The target was the DprA winged helix domain-containing protein from Halogranum, possibly just one domain of it: MRNSRTPLSASAEEALDLLRPEIEATSTGLSRSTAESRLADREFTADDAAAVLTELLQKGYLYEVDGLLRLP

The starting antibody Fv, numbered sequentially along each chain, was: VH: QVQLQESGPGLVKPSETLSLTCAVSGYSINGKVPWGWIRQPPGKGLEWIGSIINGQFAYYNPSLKSRVTISVDTSKNQFSLKLSSVTAADTAVYYCAGEVGGGFGFGNWGQGTLVTVSS VL: QSVLTQPPSVSAAPGQKVTISCSGSSSNIGRRFVSWYQQLPGTAPKKLIYDNSKRPSGIPDRFSGSKSGTSATLGITGLQTGDEADYYCGTRDEDQGEVFGGGTKLEIK

Predicted structure:
Amino acid sequence: MRNSRTPLSASAEEALDLLRPEIEATSTGLSRSTAESRLADREFTADDAAAVLTELLQKGYLYEVDGLLRLP
Amino acid sequence: QVQLQESGPGLVKPSETLSLTCAVSGYSINGKVPWGWIRQPPGKGLEWIGSIINGQFAYYNPSLKSRVTISVDTSKNQFSLKLSSVTAADTAVYYCAGEVGGGFGFGNWGQGTLVTVSS
Amino acid sequence: QSVLTQPPSVSAAPGQKVTISCSGSSSNIGRRFVSWYQQLPGTAPKKLIYDNSKRPSGIPDRFSGSKSGTSATLGITGLQTGDEADYYCGTRDEDQGEVFGGGTKLEIK
Repeated sequence: MRNSRTPLSASAEEALDLLRPEIEATSTGLSRSTAESRLADREFTADDAAAVLTELLQKGYLYEVDGLLRLP
Repeated sequence: QVQLQESGPGLVKPSETLSLTCAVSGYSINGKVPWGWIRQPPGKGLEWIGSIINGQFAYYNPSLKSRVTISVDTSKNQFSLKLSSVTAADTAVYYCAGEVGGGFGFGNWGQGTLVTVSS
Repeated sequence: QSVLTQPPSVSAAPGQKVTISCSGSSSNIGRRFVSWYQQLPGTAPKKLIYDNSKRPSGIPDRFSGSKSGTSATLGITGLQTGDEADYYCGTRDEDQGEVFGGGTKLEIK
């Protein structure tokens, strides 16, 4: 049996790869607004950035505590 | 005050399914932290079994993943472990735990329950 | 299997100090924060150190943690007989999920 995570869309997978180093570097996590800004720097529109972060959270590739994104 | 309590049968026959429930009080399991199961064979170390986030998304120890299911009952504020096809090697104290308190790692643990696999 | 390596035991007299090492790799300690757990005999583990070096409320400052490269260290000074326990490092691994060291038994005298 594999881990239960649902596969990501291509854009969500790219977003996760872009955000992972910064999330790993912070002890409390990365704010959603900062994550959206980082994605905007890499050609995501505001709507696309919000959508991929929602997908990552809904599928359990990220989780959020007190408004801060963390990696499982 | 967050409290976790394991419950379930203490004796399971080989080849059957081990089934445990963790009741959580003082914190919602819809809280966005990992809720996990960890076991410890007598006289041995801790082994993470798996965790579940948002009641939807479970991550499992790769060595156990083919036999493990973790699920949530949000109406009861509980999460559960099922471990199939058990052998004597699955005899252990089973803990539930949560990553509560803002830092990495499991900050709140149940008291543990011994599960013995024996014929 | 223990992905993280700890010495099986350490010992010292009351009032002395010890360190407990935890050796990992770039896929775990090298990238992720380390926690330490104390397990007193017959009890559940208790988080002793989080985020490499921070102490939860109620943990005295004679317990310290640090991380360098792919290794982490728990330091305990002013040893008391009540410190006799098993100590585990824990972190997240890129491939294995949550991982613990094999545990270190601290014996006082």

All structures and changes in binding described here came from prediction, not from measurement.

## Round 1: heavy 32

Heavy K32→N, in CDR-H1, was predicted to improve binding. The lysine had simply rested against target E64. The asparagine kept that contact, hydrogen-bonded to the E64 backbone and also reached target V65. A short amide is well suited to the exposed backbone of a strand, which may explain why it won even though heavy E99 lost its salt bridge to target R70. This variant became the current lead.

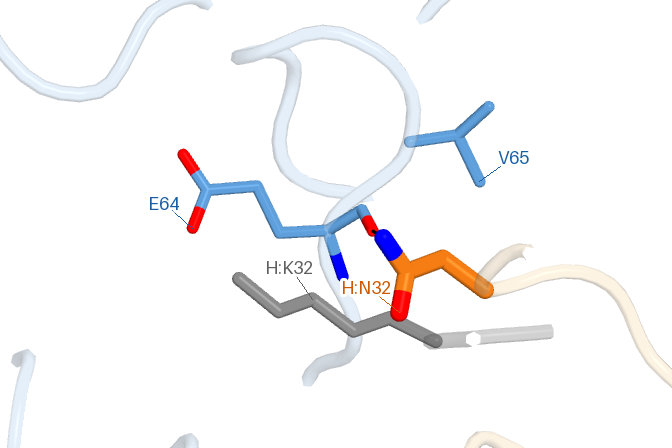
Heavy K32→N beside target E64 and V65, with the old side chain in gray, the new one in orange and target residues in blue. Only one of the repeated predictions is pictured each time, with dashes for its possible hydrogen bonds; the text counts only contacts that most of the models share.

## Round 2: heavy 34 and light 51

With heavy P34→V + light D51→Q, the modelled interaction got much weaker. In the current lead, the CDR-H1 proline lay against target Y63, while the CDR-L2 aspartate touched and hydrogen-bonded to target S27. The variant could not be placed reliably on the target, so its contacts were unknown. Losing the proline's rigidity or lengthening the hydrogen-bonding side chain could each have been responsible.

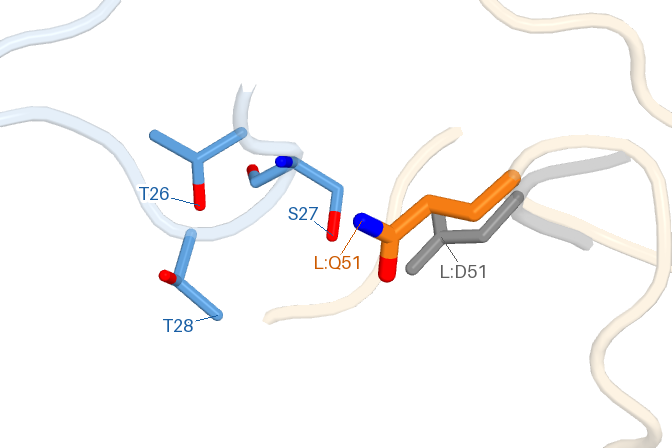
Light D51→Q near target T26, S27 and T28, with the variant laid onto the earlier design's pose.

## Round 3: heavy 59 and light 51

Heavy Y59→K + light D51→E gave a large predicted loss. The tyrosine, in CDR-H2, had contacted target M1 and P72, and no trustworthy binding mode emerged without it. Lysine lacks the flat face that a ring offers to proline. Glutamate kept the charge at light 51 but carried it one carbon farther out, perhaps too far for target S27. The two effects could not be separated.

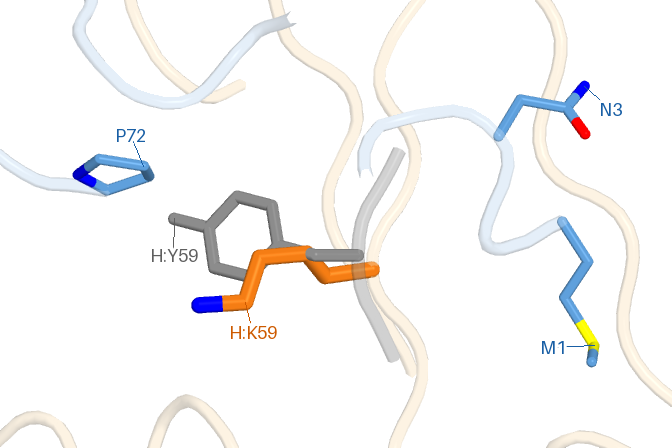
Heavy Y59→K with target M1, N3 and P72.

## Round 4: heavy 57

The single swap heavy F57→Y was predicted to destabilize the complex severely. This CDR-H2 phenylalanine had lain across target Q58, K59 and G60, where a helix runs into a loop. One added hydroxyl was enough to leave the binding mode uncertain. I would infer a close fit, with either no room for that oxygen or no partner to make up for the water it would shed.

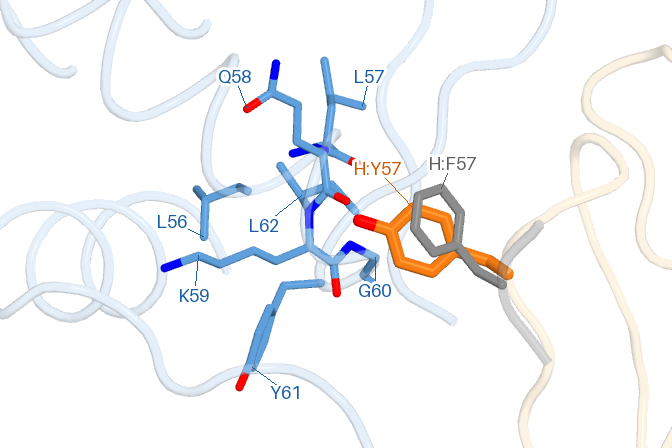
Heavy F57→Y beside target L56 through L62, superimposed on the earlier design's pose.

## Round 5: light 33

Light F33→E, in CDR-L1, was predicted to impair binding sharply. The phenylalanine had covered target A25, T26 and S27, and the glutamate variant found no convincing placement. A carboxylate is costly to bury, and this one would have sat near target E24, so the new charge was a plausible culprit.

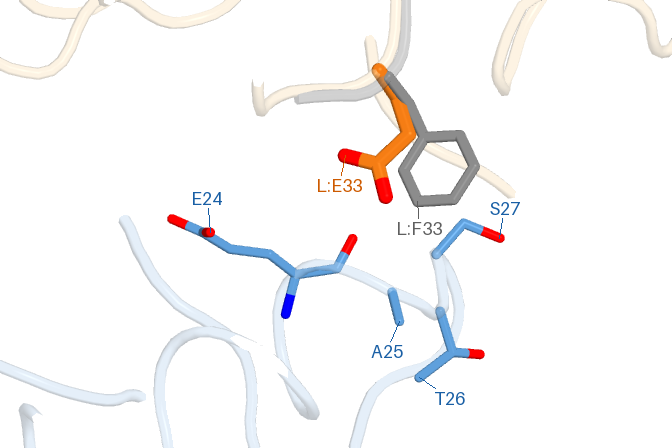
Light F33→E overlaid on the earlier design's pose, near target E24, A25, T26 and S27.

## Round 6: light 33 and 92

Light F33→L + light R92→Y made the modelled interaction weaker. The CDR-L3 arginine had hydrogen-bonded to target Y63 and the backbone of L71 while lying against P72. Tyrosine could hardly reproduce the reach and multiple donors of a guanidinium group. Still, the variant's pose was unreliable, and the leucine, replacing the ring against target A25 to S27, may have shared the blame.

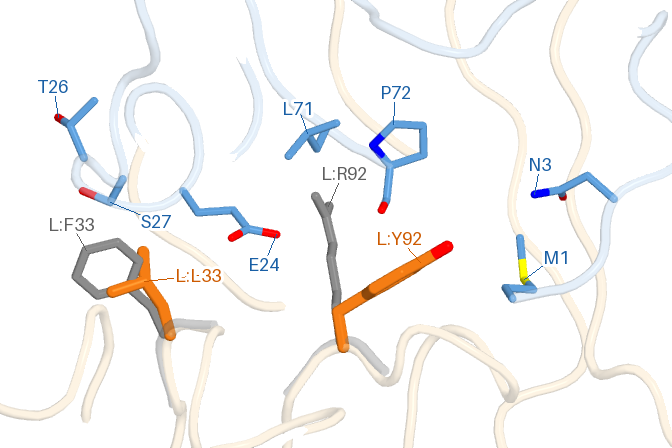
Light F33→L + light R92→Y on the earlier design's pose, with target M1, N3, E24, T26, S27, L71 and P72.

## Round 7: light 33 and 51

A large predicted loss followed light F33→R + light D51→Y. Both original residues had touched target S27, and the aspartate had hydrogen-bonded to it. A long cation and a bulky ring might have crowded this loop, although there was no dependable pose to confirm it. Every replacement of light D51 had now lost, but always alongside another swap.

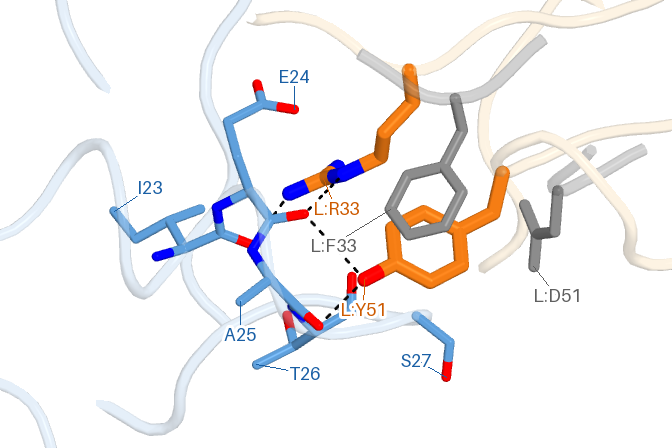
Light F33→R + light D51→Y facing target I23 through S27.

## Round 8: heavy 58 and light 96

Heavy A58→T + light Q96→L was predicted to stabilize the complex. Neither the alanine nor the threonine in CDR-H2 held a persistent contact with the target. In CDR-L3, the glutamine had only grazed target M1, and the leucine made no lasting contact. A hydrogen bond appeared elsewhere, between heavy framework K65 and target S4, but the contacts did not really explain the gain. Both swaps were carried forward.

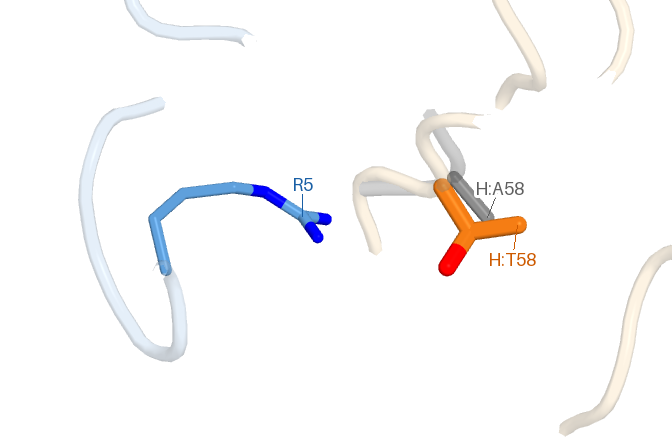
Heavy A58→T near target R5.

## Round 9: heavy 57 and light 31

The modelled interaction became far weaker with heavy F57→P + light R31→Q, and the Fv had no well-defined position on the target. Proline removed the ring that had covered target Q58 to G60 and would have constrained the CDR-H2 backbone. Glutamine removed a CDR-L1 positive charge that had rested against target E24. Either could have hurt, though round 4 had already shown heavy 57 to be sensitive.

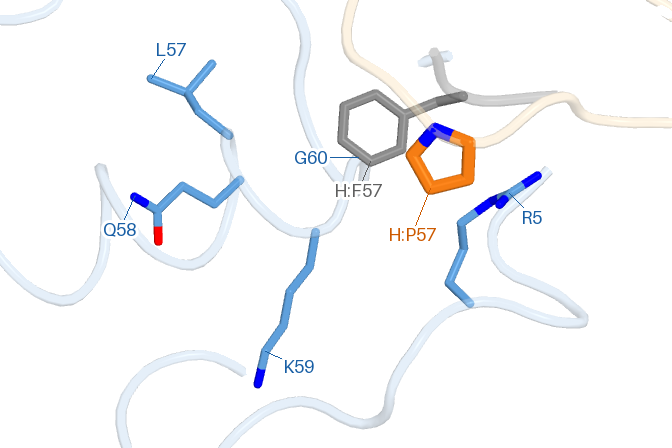
Heavy F57→P with target R5 and L57 through G60, the variant placed on the earlier design's pose.

## Round 10: heavy 60 and light 33

Heavy Y60→L + light F33→A produced a predicted gain. The CDR-H2 leucine contacted target R2, where the tyrosine had had no regular partner. The alanine gave up the ring's contacts with target A25 to S27 and only brushed S27. Meanwhile the backbone of heavy G103 gained a hydrogen bond to target R70, light D51 reached target T28, and heavy N32 let go of target E64 and V65.

So the ring at light 33 was dispensable, at least with this partner swap. A small residue may have let the target loop settle differently, where glutamate, leucine and arginine could not, but neither swap was tested alone. The pair joined the current lead.

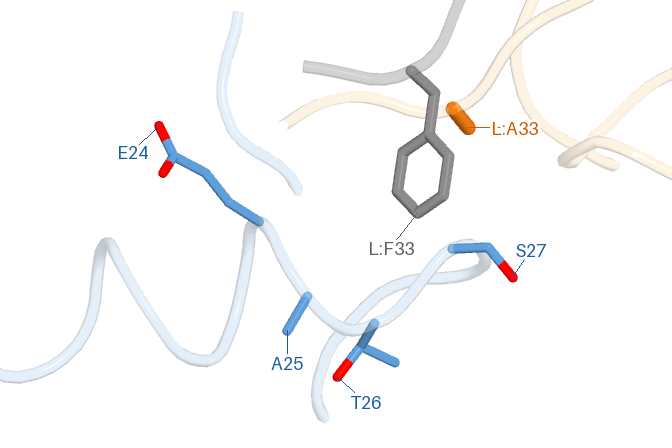
Light F33→A next to target E24, A25, T26 and S27.

## Round 11: heavy 59 and 103

Heavy Y59→E + heavy G103→L was predicted to impair binding greatly. By then the tyrosine contacted target N3, R5 and P72, and hydrogen-bonded to the backbone of G60 and, through its own backbone, to N3. The CDR-H3 glycine supplied the backbone bond to target R70. The variant's placement was uncertain, but glutamate would have lost the aromatic surface, and leucine might have obstructed the close approach that glycine allows.

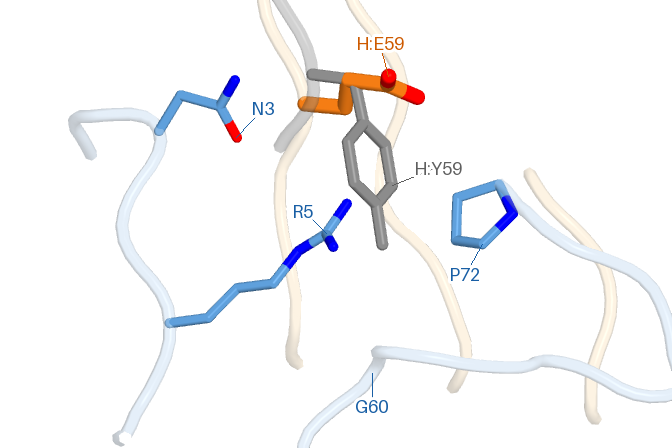
Heavy Y59→E among target N3, R5, G60 and P72.

## Round 12: light 56

Light P56→L, in CDR-L2, made the modelled interaction stronger. Neither residue engaged the target, so the effect was presumably indirect. Heavy F104 now leaned on target S27 and formed a backbone-to-backbone hydrogen bond with it, and light R32 gained a salt bridge to target E24. Light D51 lost its side-on contacts with target S27 and T28. Removing the proline may have let the neighbouring loops adjust, though the contacts did not show how. The swap was kept.

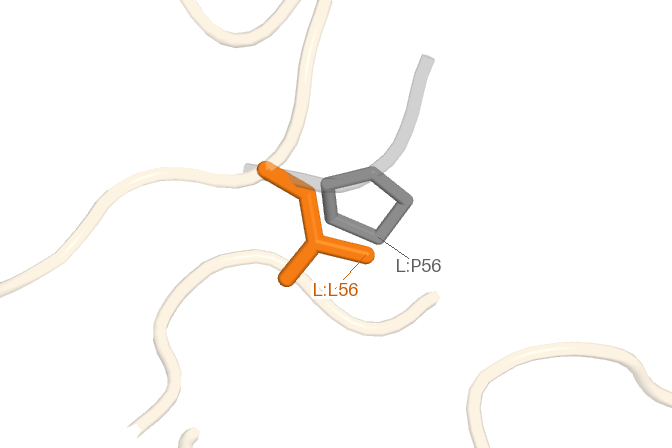
Light P56→L, with no target residue close enough to be drawn.

## Round 13: heavy 104

Heavy F104→I left predicted binding essentially unchanged. The CDR-H3 isoleucine preserved the contact and backbone pairing with target S27, added another hydrogen bond to it from its own backbone, and reached target R70. Light D51 shifted from target T26 to S27. The extra contacts bought nothing, suggesting that backbone placement mattered more here than which of these hydrophobic side chains was present. The current lead retained phenylalanine.

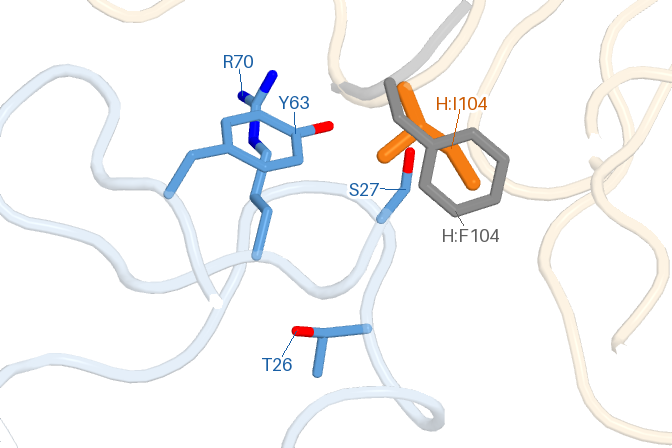
Heavy F104→I with target T26, S27, Y63 and R70.

## Round 14: heavy 59 and light 92

Heavy Y59→M + light R92→E was predicted to destabilize the complex badly. Both original residues had lain against target P72, with the tyrosine also touching M1 and the arginine bonding to Y63 and the L71 backbone. No credible pose remained. Methionine offers no ring, and glutamate cannot donate hydrogen bonds as arginine does, so either might have undone this patch.

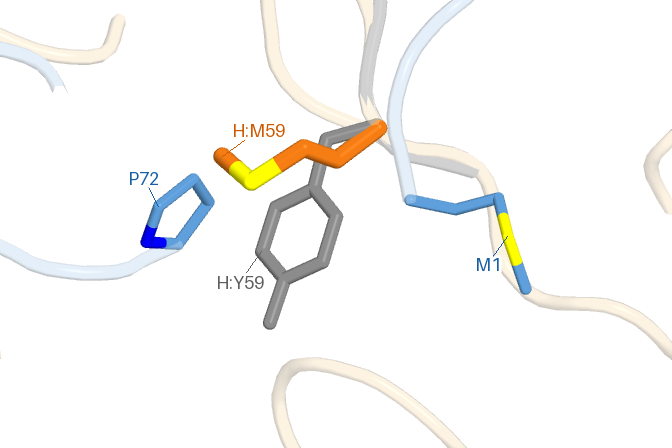
Heavy Y59→M near target M1 and P72, mapped onto the earlier design's pose.

## Round 15: light 33 and 50

For light A33→G + light Y50→F, the result was a predicted gain. Glycine gave up the alanine's contact with target S27. At framework position 50, the tyrosine had skimmed target S27, whereas the phenylalanine skimmed T28. Light D51 came back against target S27, and light R92 against target Y63. Trimming a methyl and a hydroxyl may have allowed a closer fit, though neither could take the credit alone. Both were kept.

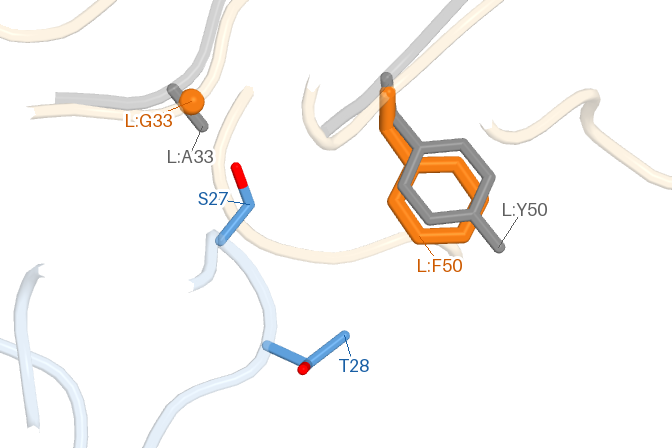
Light A33→G + light Y50→F beside target S27 and T28.

## What the target wanted

The round 15 design was the best overall, with a confidently modelled interface and a large predicted gain over the start. It carried heavy K32→N + A58→T + Y60→L and light F33→G + Y50→F + P56→L + Q96→L: VH: QVQLQESGPGLVKPSETLSLTCAVSGYSINGNVPWGWIRQPPGKGLEWIGSIINGQFTYLNPSLKSRVTISVDTSKNQFSLKLSSVTAADTAVYYCAGEVGGGFGFGNWGQGTLVTVSS VL: QSVLTQPPSVSAAPGQKVTISCSGSSSNIGRRGVSWYQQLPGTAPKKLIFDNSKRLSGIPDRFSGSKSGTSATLGITGLQTGDEADYYCGTRDEDLGEVFGGGTKLEIK

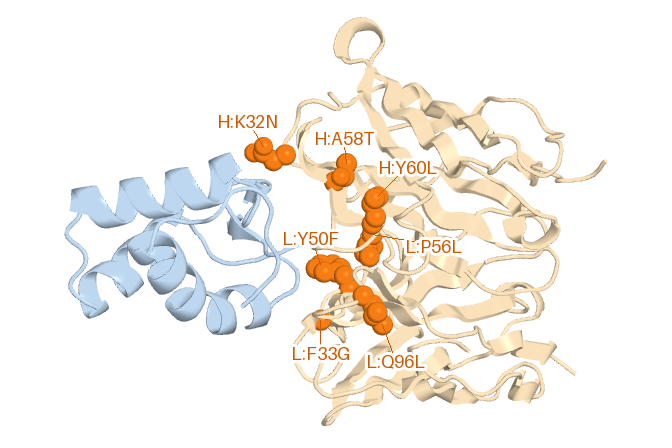
The final complex, with the target in pale blue, the binder in pale orange and side chains that differ from the start as orange spheres.

The predictions favored surrounding target Y63 and P72 with nonpolar surface from heavy P34, I53 and Y59, together with hydrogen bonds from light R92 and heavy E99, which again paired with target R70. They favored phenylalanine at heavy 57 over target Q58 to G60, and a short amide at heavy 32, whose bond to the target E64 backbone had returned. Light R31 and R32 both formed salt bridges with target E24, although light R31 also sat near the like charge of target R20.

Around target S27, the models preferred a very small residue at light 33, aspartate at light 51, and backbone pairing from heavy 104, where phenylalanine or isoleucine served. Glycine at heavy 103 offered its backbone to target R70. The clearest things to avoid were a hydroxyl on the heavy 57 ring and glutamate at light 33, each a large predicted loss on its own. Replacing heavy Y59, light D51 or light R92 also went with a predicted loss every time, but only in paired swaps, so the case for keeping each was less direct.